# A nanobody against an SH3b domain-containing protein from Formosa

The target, possibly one domain of the protein: MNKLVLLFLLMSCLIYGQDIDYNNTYSDFDNGKTYYVFGDNVAFRSEADKNSKALDALKIGSEIEIIEKSEQTLIYNGVESHYYKARYNGQIGYILGGLISLGKKEMGPSKYFYTYGKKDDTYYIIIRHVNEQLDIHEAITDLRTNDFAVEVYDNKGIEGIQNIIFVNYLAEACAVEGGGVYFFQVNSEMKKVFTISQVSDAGVYWFFEELIFPVDENGVKDKIVYKKESGSYQDEATHWVETNTVSRELEWKDGTIVPKLETEF

The starting nanobody: QVQLQESGGGLVQSGGSLRLSCAASRNVPPLVIMGWYRQAPGNQRELVASIMLSLITYYVDSVKGRFTISRDIAENTVYLQMNSLNPEDTAVYYCKGVLIQEFDLYRYWGKGTQVTVSS

Predicted complex (target, then binder):
């Protein structure tokens, strides 16, 4: 009984977590692991030195195996980035860490690669969409913490877009604000559409924003349902709750959300 | 407009202690989350600790057992008691606050206070 229940729960966790790549701004790339090039036409160098001979020029999405981190660094996108010794097509060389993607997502013919930078003490994520013609389009948004995930979905029933990209802020523990940023891919470009926020303090406050797409449970055909719920306990002795719930049906029409929300870009 | 005012930074020898404070401006409802972040030269800004209005706390692994976050709800103030400091704790420490008001959410940052731990 307990062993079967435990195994079933573990399988459920594996199924739900299988597509989520947890990313951060502080970990090194792992030795012996395969990664993908984030930059395009990246010099694959003979030494960990920007002036050394380029052995090859790597395209975005090229596979590399990390051998080890070197001591040599450059400032890249506002971050001190190490060179990494790597293997590419049997050849050993060096590539700057900031030009290596944290992960890869695929949906239909689209591929997505991502990394981070820093400006004015704020970290930001850079996402590159690569289409079948190898054209590259880029989206950038600020991060709230050093932890995040990139999630990619099909259009979830919304006509006029190809895919949906969600930058998940990750609320791994209480007292850390959750939510994220939605982008809609329109042809090759990614348009920032919504920023949602999620805060929960059990027995005190909550604030949740949520988008419900047509194919989601409780979805409405041809609509995006925006929900906002907030609440607070108003009586310490009885813990009765005051709540406010807003629900609006939205459409994606002519490249924009109709009607316009105050919190959209 | 909410403003966050930090104090308590400074220079301390390894193994020493410091206590940081951050107060929200007057006539602001209690902030639903208050927290401390830090950024060392050449590094990214990272969360150190945070505390909810319910007093539930979060700490990153590197400070557990050494740092204690607390708050005074009536004064809308958050504290960070930093014990057993080592040179790796050297950074600018930033206060962050989150407000829910009129069913909307707002975020505020302090300007930071320097903590330097000498060997």
């Amino acid at each position: 009984m307990n062993k079967l229940v435990l195994l079933f729960l573990l399988m459920s966790c594996l199924i739900y977590g299988q597509d989520i790549d947890y990313n951060n701004t502080y970990s090194d790339f792992d030795n012996g692991k395969t990664y993908y090039v984030f930059g395009d036409n990246v010099a694959f160098r003979s030494e960990a030195d920007k002036n050394s001979k380029a052995l090859d020029a790597l395209k975005i999405g090229s596979e590399i195996e990390i051998i080890e981190k070197s001591e040599q660094t450059l400032i890249y996108n506002g971050v001190e980035s190490h060179y990494y010794k790597a293997r590419y097509n049997g050849q050993i060389g060096y590539i700057l860490g900031g030009l290596i993607s944290l992960g890869k997502k695929e949906m239909g013919p689209s591929k997505y690669f991502y990394t981070y930078g820093k400006k004015d003490d704020t970290y930001y994520i850079i996402i590159r969409h690569v289409n079948e013609q190898l054209d590259i389009h880029e989206a950038i948004t600020d991060l709230r913490t050093n932890d995040f995930a990139v999630e990619v979905y099909d259009n979830k029933g919304i006509e006029g877009i190809q895919n949906i990209i969600f930058v998940n802020y990750l609320a791994e523990a209480c007292a850390v604000e959750g939510g994220g940023v939605y982008f809609f891919q329109v042809n090759s470009e990614m348009k920032k559409v919504f920023t949602i926020s999620q805060v929960s303090d059990a027995g005190v406050y909550w604030f949740f924003e949520e988008l419900i797409f047509p194919v989601d449970e409780n979805g409405v055909k041809d609509k995006i349902v925006y929900k906002k719920e907030s609440g607070s306990y108003q009586d310490e002795a009885t813990h009765w709750v005051e709540t406010n719930t807003v629900s609006r049906e939205l459409e994606w029409k002519d490249g924009t959300i109709v009607p316009k929300l105050e919190t959209e870009f | 407009q909410v403003q966050l005012q930090e104090s308590g930074g400074g220079l301390v020898q390894s193994g020493g202690s410091l206590r940081l404070s951050c107060a929200a401006s007057r006539n602001v409802p209690p902030l639903v989350i208050m927290g401390w972040y830090r950024q060392a030269p050449g590094n990214q800004r990272e969360l150190v600790a945070s505390i909810m209005l319910s007093l539930i706390t979060y700490y990153v692994d590197s400070v557990k057992g050494r740092f204690t976050i607390s708050r005074d709800i009536a004064e809308n103030t958050v504290y960070l008691q930093m014990n057993s400091l080592n040179p790796e704790d050297t950074a600018v420490y930033y206060c962050k606050g989150v407000l829910i008001q009129e069913f909307d959410l707002y975020r505020y940052w302090g300007k930071g206070t320097q903590v330097t731990v000498s060997s």

The site includes a target loop spanning E172 to E177 and strands carrying S197, V199, D201, Y205, F207, K228 and S230. The nanobody's CDR1 and CDR2 lie around target A175, D201 and Y205, while CDR3 reaches toward F207 and K228. Numbering is sequential along each chain and follows no antibody scheme.

All structures and effects on binding here are a model's predictions, not measurements. Each step makes replacements in the parent sequence, the best binder up to that point.

## Step 1: S50->F

Binder S50, in CDR2, rests against target A175 and hydrogen bonds to its backbone. Against the target, the S50->F form is predicted to perform far worse than the parent sequence.

The model cannot place this variant with confidence. Phenylalanine lacks the hydroxyl and is probably too bulky so close to the target loop. S50 stays.

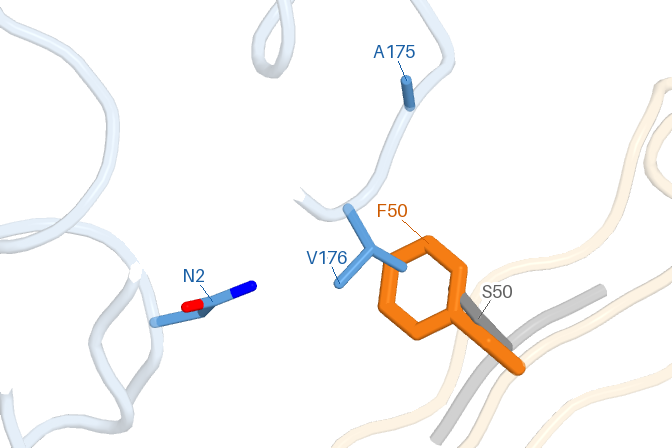
S50->F near target A175 and V176, with the old side chain gray, the new one orange and target residues blue. Throughout, dashed lines are the polar contacts of just the one model drawn; the description keeps to bonds found in a majority of the models.

## Step 2: D104->E

Binder D104, in CDR3, forms a salt bridge with target K228. Introduced into the binder, D104->E gives a predicted affinity that is about the same.

Glutamate keeps the bridge, probably because a flexible lysine can meet either length of acid. With no clear gain, D104 stays.

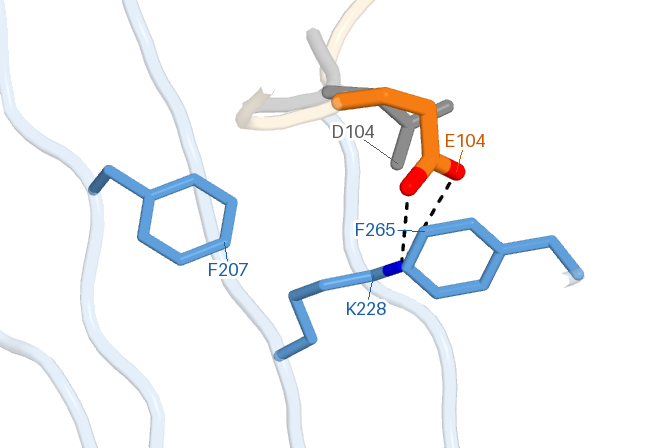
D104->E beside target F207 and K228, with the old binder overlaid on the new pose.

## Step 3: L53->A + Y58->F + F103->N

In CDR2, binder L53 touches target V204 and Y205 and makes a backbone hydrogen bond to D201, while binder Y58 touches target V176. In CDR3, F103 lies against target S230 and N244. When these replacements enter the parent sequence, predicted binding improves.

A53 keeps the backbone bond, and F58 meets target T145 as well as V176. N103 still touches N244 and now hydrogen bonds to S230 and, through its backbone, K228. Binder V32 and I100 also gain contact with target V199 and W206, respectively. An amide plausibly suits the polar patch better than a ring, but credit cannot be divided. All three replacements carry forward.

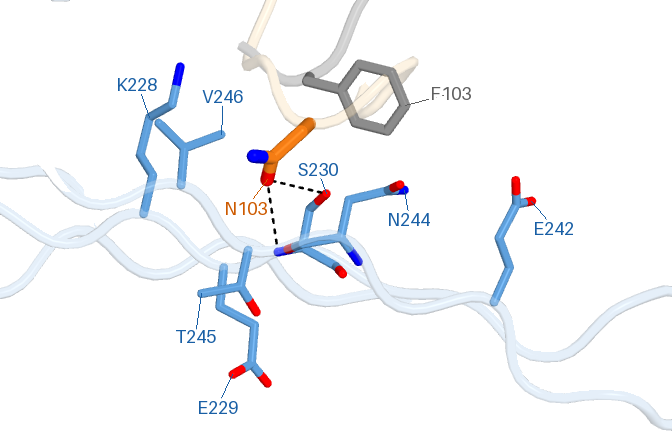
F103->N among target K228, S230 and N244.

## Step 4: L31->F + L55->G

Neither binder L31 in CDR1 nor L55 in CDR2 touches the target consistently. Relative to the parent sequence, this pair is predicted to bind better.

The new residues make no lasting contact either, so contacts do not explain the gain. An effect on loop shape is possible. Both replacements carry forward.

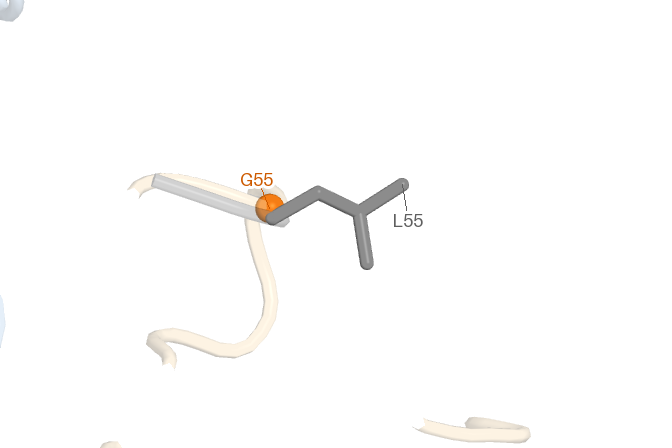
L55->G, with no target residue near enough to draw.

## Step 5: I51->V

Binder I51, in CDR2, only grazes target A175. The I51->V form is expected to perform on a par with the parent sequence.

Valine grazes the same residue, suggesting that the missing methyl group contributes little. I51 stays.

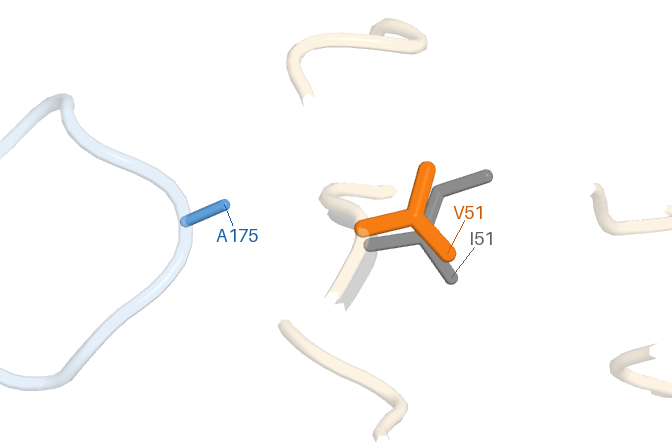
I51->V near target A175.

## Step 6: I33->E + N103->P + L105->E

Binder I33, in CDR1, sits against target A175, V176 and V199. Binder N103 hydrogen bonds to target S230, and L105, in CDR3, leans on target F207. Together, these replacements give a severely compromised predicted affinity.

No reliable arrangement emerges. Charges on two nonpolar patches and a proline lacking asparagine's bonding groups could each be responsible. The parent sequence stands.

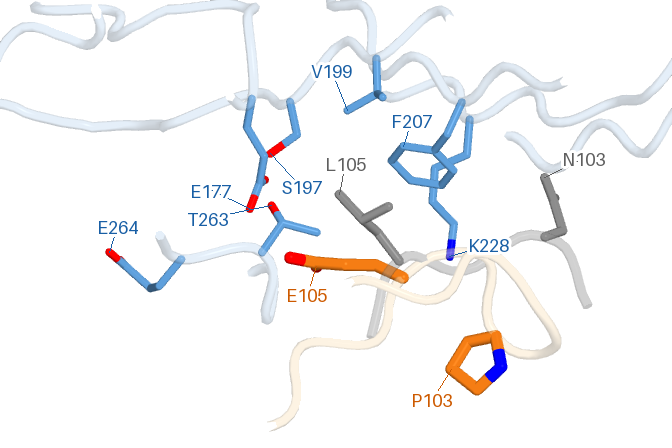
N103->P + L105->E, placed on the parent's pose near target E177, F207 and K228.

## Step 7: T57->I + L105->N

Binder T57, in CDR2, brushes target A175, while L105 covers target F207. When both replacements are introduced, modelled binding declines sharply.

The variant's placement is uncertain. Putting a polar amide against the F207 ring is the likelier cost, though T57->I may contribute. Neither is kept.

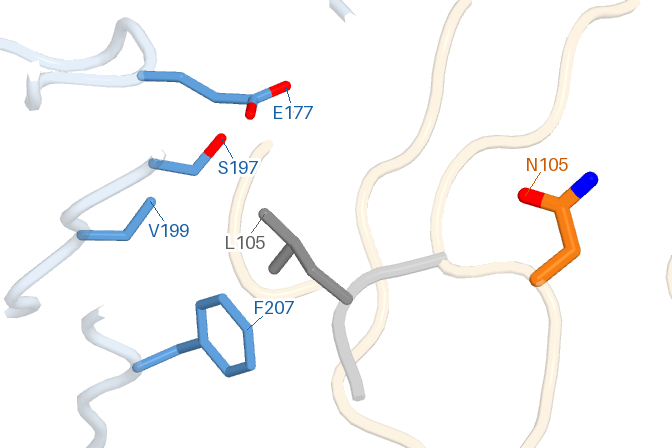
L105->N, placed on the parent's pose near target V199 and F207.

## Step 8: I33->S + M52->G

Binder I33 touches target A175, V176 and V199, and M52, in CDR2, touches target A173, A175 and D201. Relative to the parent sequence, this variant is predicted to bind far worse.

S33 hydrogen bonds to the A175 backbone but reaches neither valine, and G52 hardly meets the target. The binder shifts, and its framework R38 loses a salt bridge to target D121. The new hydrogen bond apparently cannot repay so much lost nonpolar packing. Both replacements are dropped.

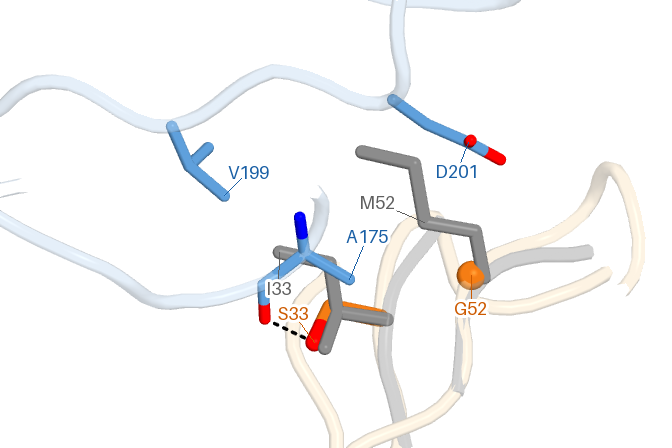
I33->S + M52->G near target A175, V199 and D201, with the old binder overlaid on the new pose.

## Step 9: I33->G + N103->I

Binder I33 supplies nonpolar contact around target A175 and V199, and N103 supplies hydrogen bonds at target S230. The doubly replaced form is predicted to perform far worse than the parent sequence.

The model settles on no trustworthy complex. Glycine removes the packing side chain and isoleucine removes the amide, so either could account for the loss. The parent sequence stands.

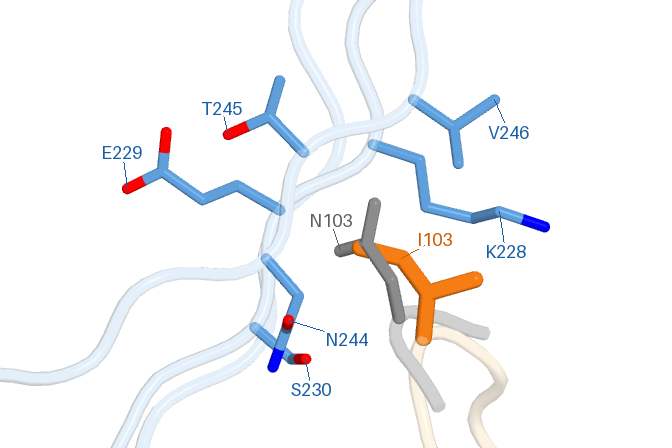
N103->I near target K228, S230 and N244.

## Step 10: M52->F

Binder M52 lies against target A173, A175 and D201. Introduced into the binder, M52->F gives an improved predicted affinity.

F52 keeps those neighbors and adds target V199 and S200. The broad ring probably fills the space between loop and strand more completely. The gain comes even though binder V32 loses contact with target D201 and binder E46 approaches the like charge of target D121. F52 carries forward.

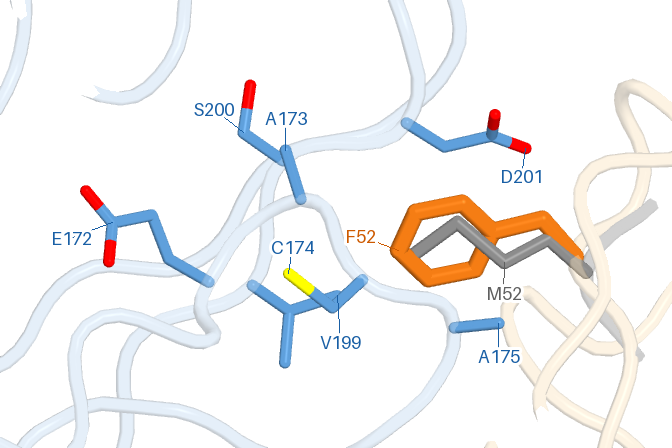
M52->F among target A173, A175, V199, S200 and D201.

## Step 11: F52->G + F58->Y

Binder F52 spans target A173 and A175 on one side and V199 to D201 on the other, while F58 touches target T145 and V176. With both replacements in the parent sequence, computed binding falls steeply.

Y58 hydrogen bonds to target E172, but G52 makes only glancing contact. The binder shifts, and its R38 again loses target D121. The resemblance to step 8 points toward the emptied position 52, although the tyrosine's effect is not isolated. Neither is kept.

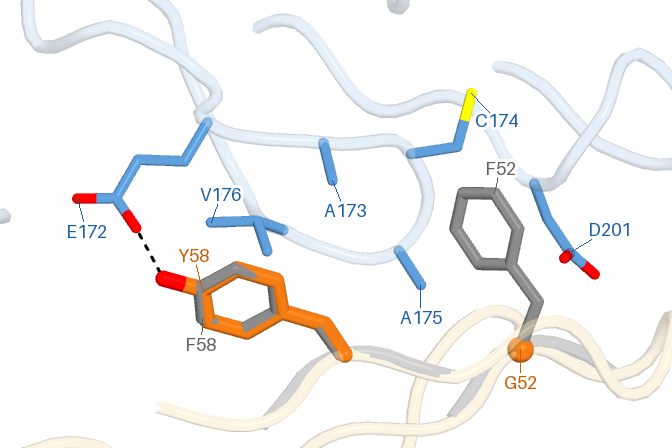
F52->G + F58->Y near target E172, A175 and D201, with the old binder overlaid on the new pose.

## Step 12: I51->L

Binder I51 has only marginal contact with target A175. Relative to the parent sequence, I51->L is predicted to bind worse.

L51 is equally marginal, but binder I33 loses target A175 and binder I100 loses target W206. Since valine is tolerated, branching next to the backbone may help position the surrounding residues. I51 stays.

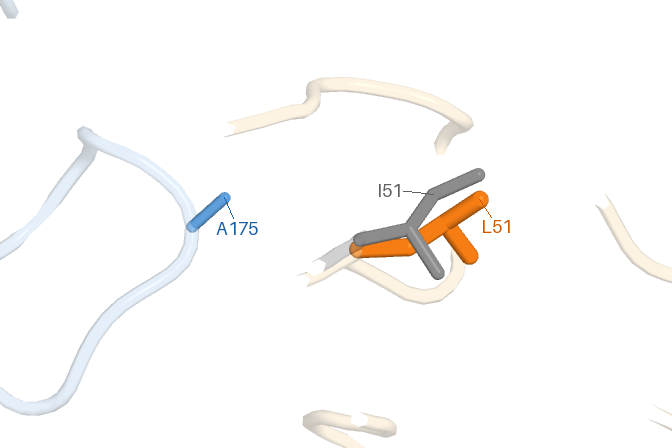
I51->L near target A175.

## Step 13: F52->L

Binder F52 touches target A173, A175, V199, S200 and D201. The F52->L form is expected to perform worse than the parent sequence.

Leucine meets target C174, A175 and D201 but, like methionine, misses V199 and S200. Nonpolar character alone seems insufficient to match the ring's reach. F52 stays.

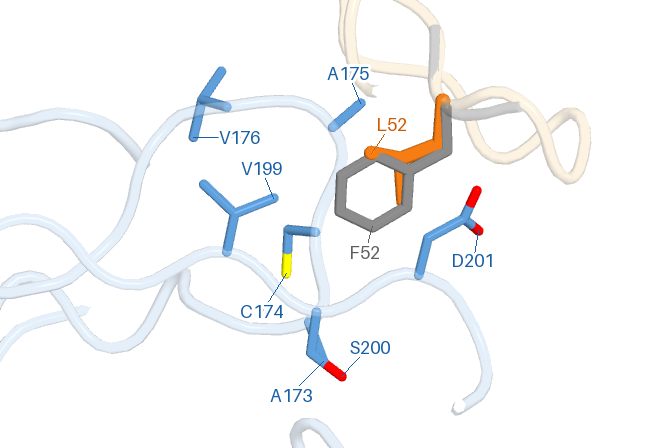
F52->L among target C174, A175, V199 and D201.

## Step 14: A53->P + S54->T + L105->E

Binder A53 and S54, in CDR2, both hydrogen bond to target D201, with A53 also touching Y205. Binder L105 rests on target F207. These replacements together give a greatly reduced predicted affinity.

No dependable binding geometry is found. Proline has no backbone NH to offer D201, threonine may crowd the turn, and glutamate is a poor partner for F207. Their effects cannot be separated, and none is kept.

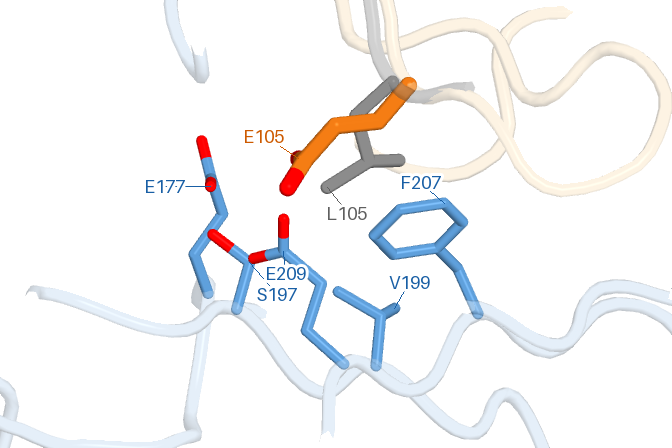
L105->E, placed on the parent's pose near target E177, F207 and E209.

## Step 15: I51->F + N103->D + R107->I

Binder I51 skims target A175, and N103 bonds to target K228 and S230. In CDR3, R107 forms a salt bridge with target E177 and a hydrogen bond with S197. When all three replacements are introduced, predicted binding declines sharply.

The model is unsure where this variant sits. Isoleucine cannot reproduce arginine's polar interactions, aspartate lacks asparagine's side-chain donor, and a ring at 51 may distort CDR2. Any could matter, and the parent sequence stands.

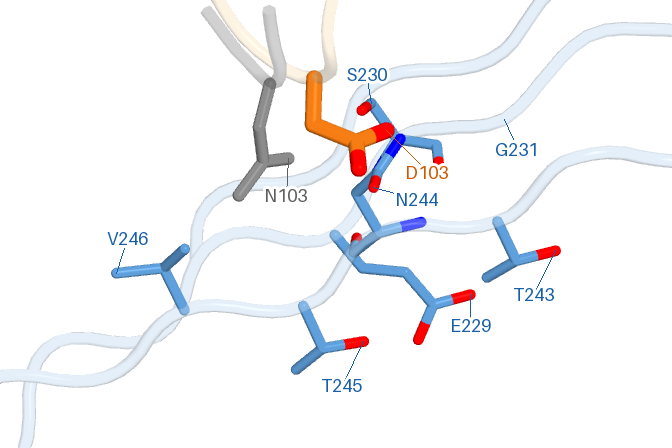
N103->D, placed on the parent's pose near target E229, S230 and N244.

## The resulting design

The best design is the one from step 10: QVQLQESGGGLVQSGGSLRLSCAASRNVPPFVIMGWYRQAPGNQRELVASIFASGITFYVDSVKGRFTISRDIAENTVYLQMNSLNPEDTAVYYCKGVLIQENDLYRYWGKGTQVTVSS

It carries L31->F + M52->F + L53->A + L55->G + Y58->F + F103->N. Its modelled interface is confident, and it is predicted to bind far better than the starting nanobody.

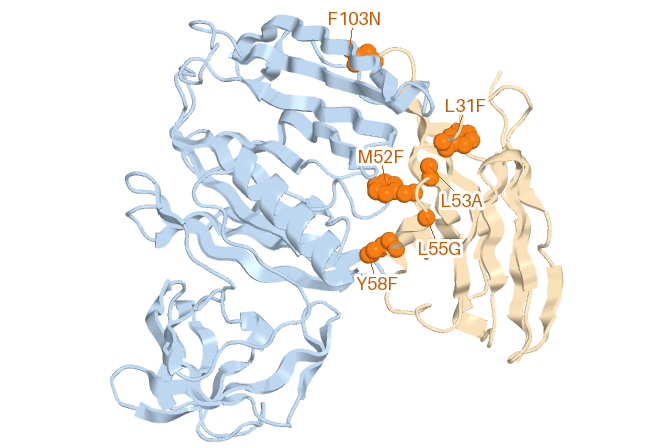
The final complex, with the target pale blue, the binder pale orange and side chains that differ from the start as orange spheres.

## What this target wants from a binder

The predictions favor a nonpolar center around target A175, V176 and V199. The clearest evidence is at binder position 52, where phenylalanine outperforms methionine and leucine. Binder I33 and F58 extend that surface, and I100 and L105 cover target F207. Every variant with a tiny or polar replacement at 33, 52 or 105 is predicted to fare much worse, though always alongside other replacements.

Around this center, the predictions favor matched polar groups: a small serine at 50 for the target's A175 backbone, A53 and S54 for target D201, asparagine at 103 for target S230, either acid at 104 for target K228, and arginine at 107 for target E177. Of these, only 50 and 104 are tested alone. The binder's framework adds salt bridges from R38 to target D121 and from D61 to target K118.

Away from close contact, the predictions favor isoleucine or valine at 51, and F31 with G55 as a pair. They argue against a bulky ring at 50, leucine at 51, and giving up central packing in exchange for a hydrogen bond.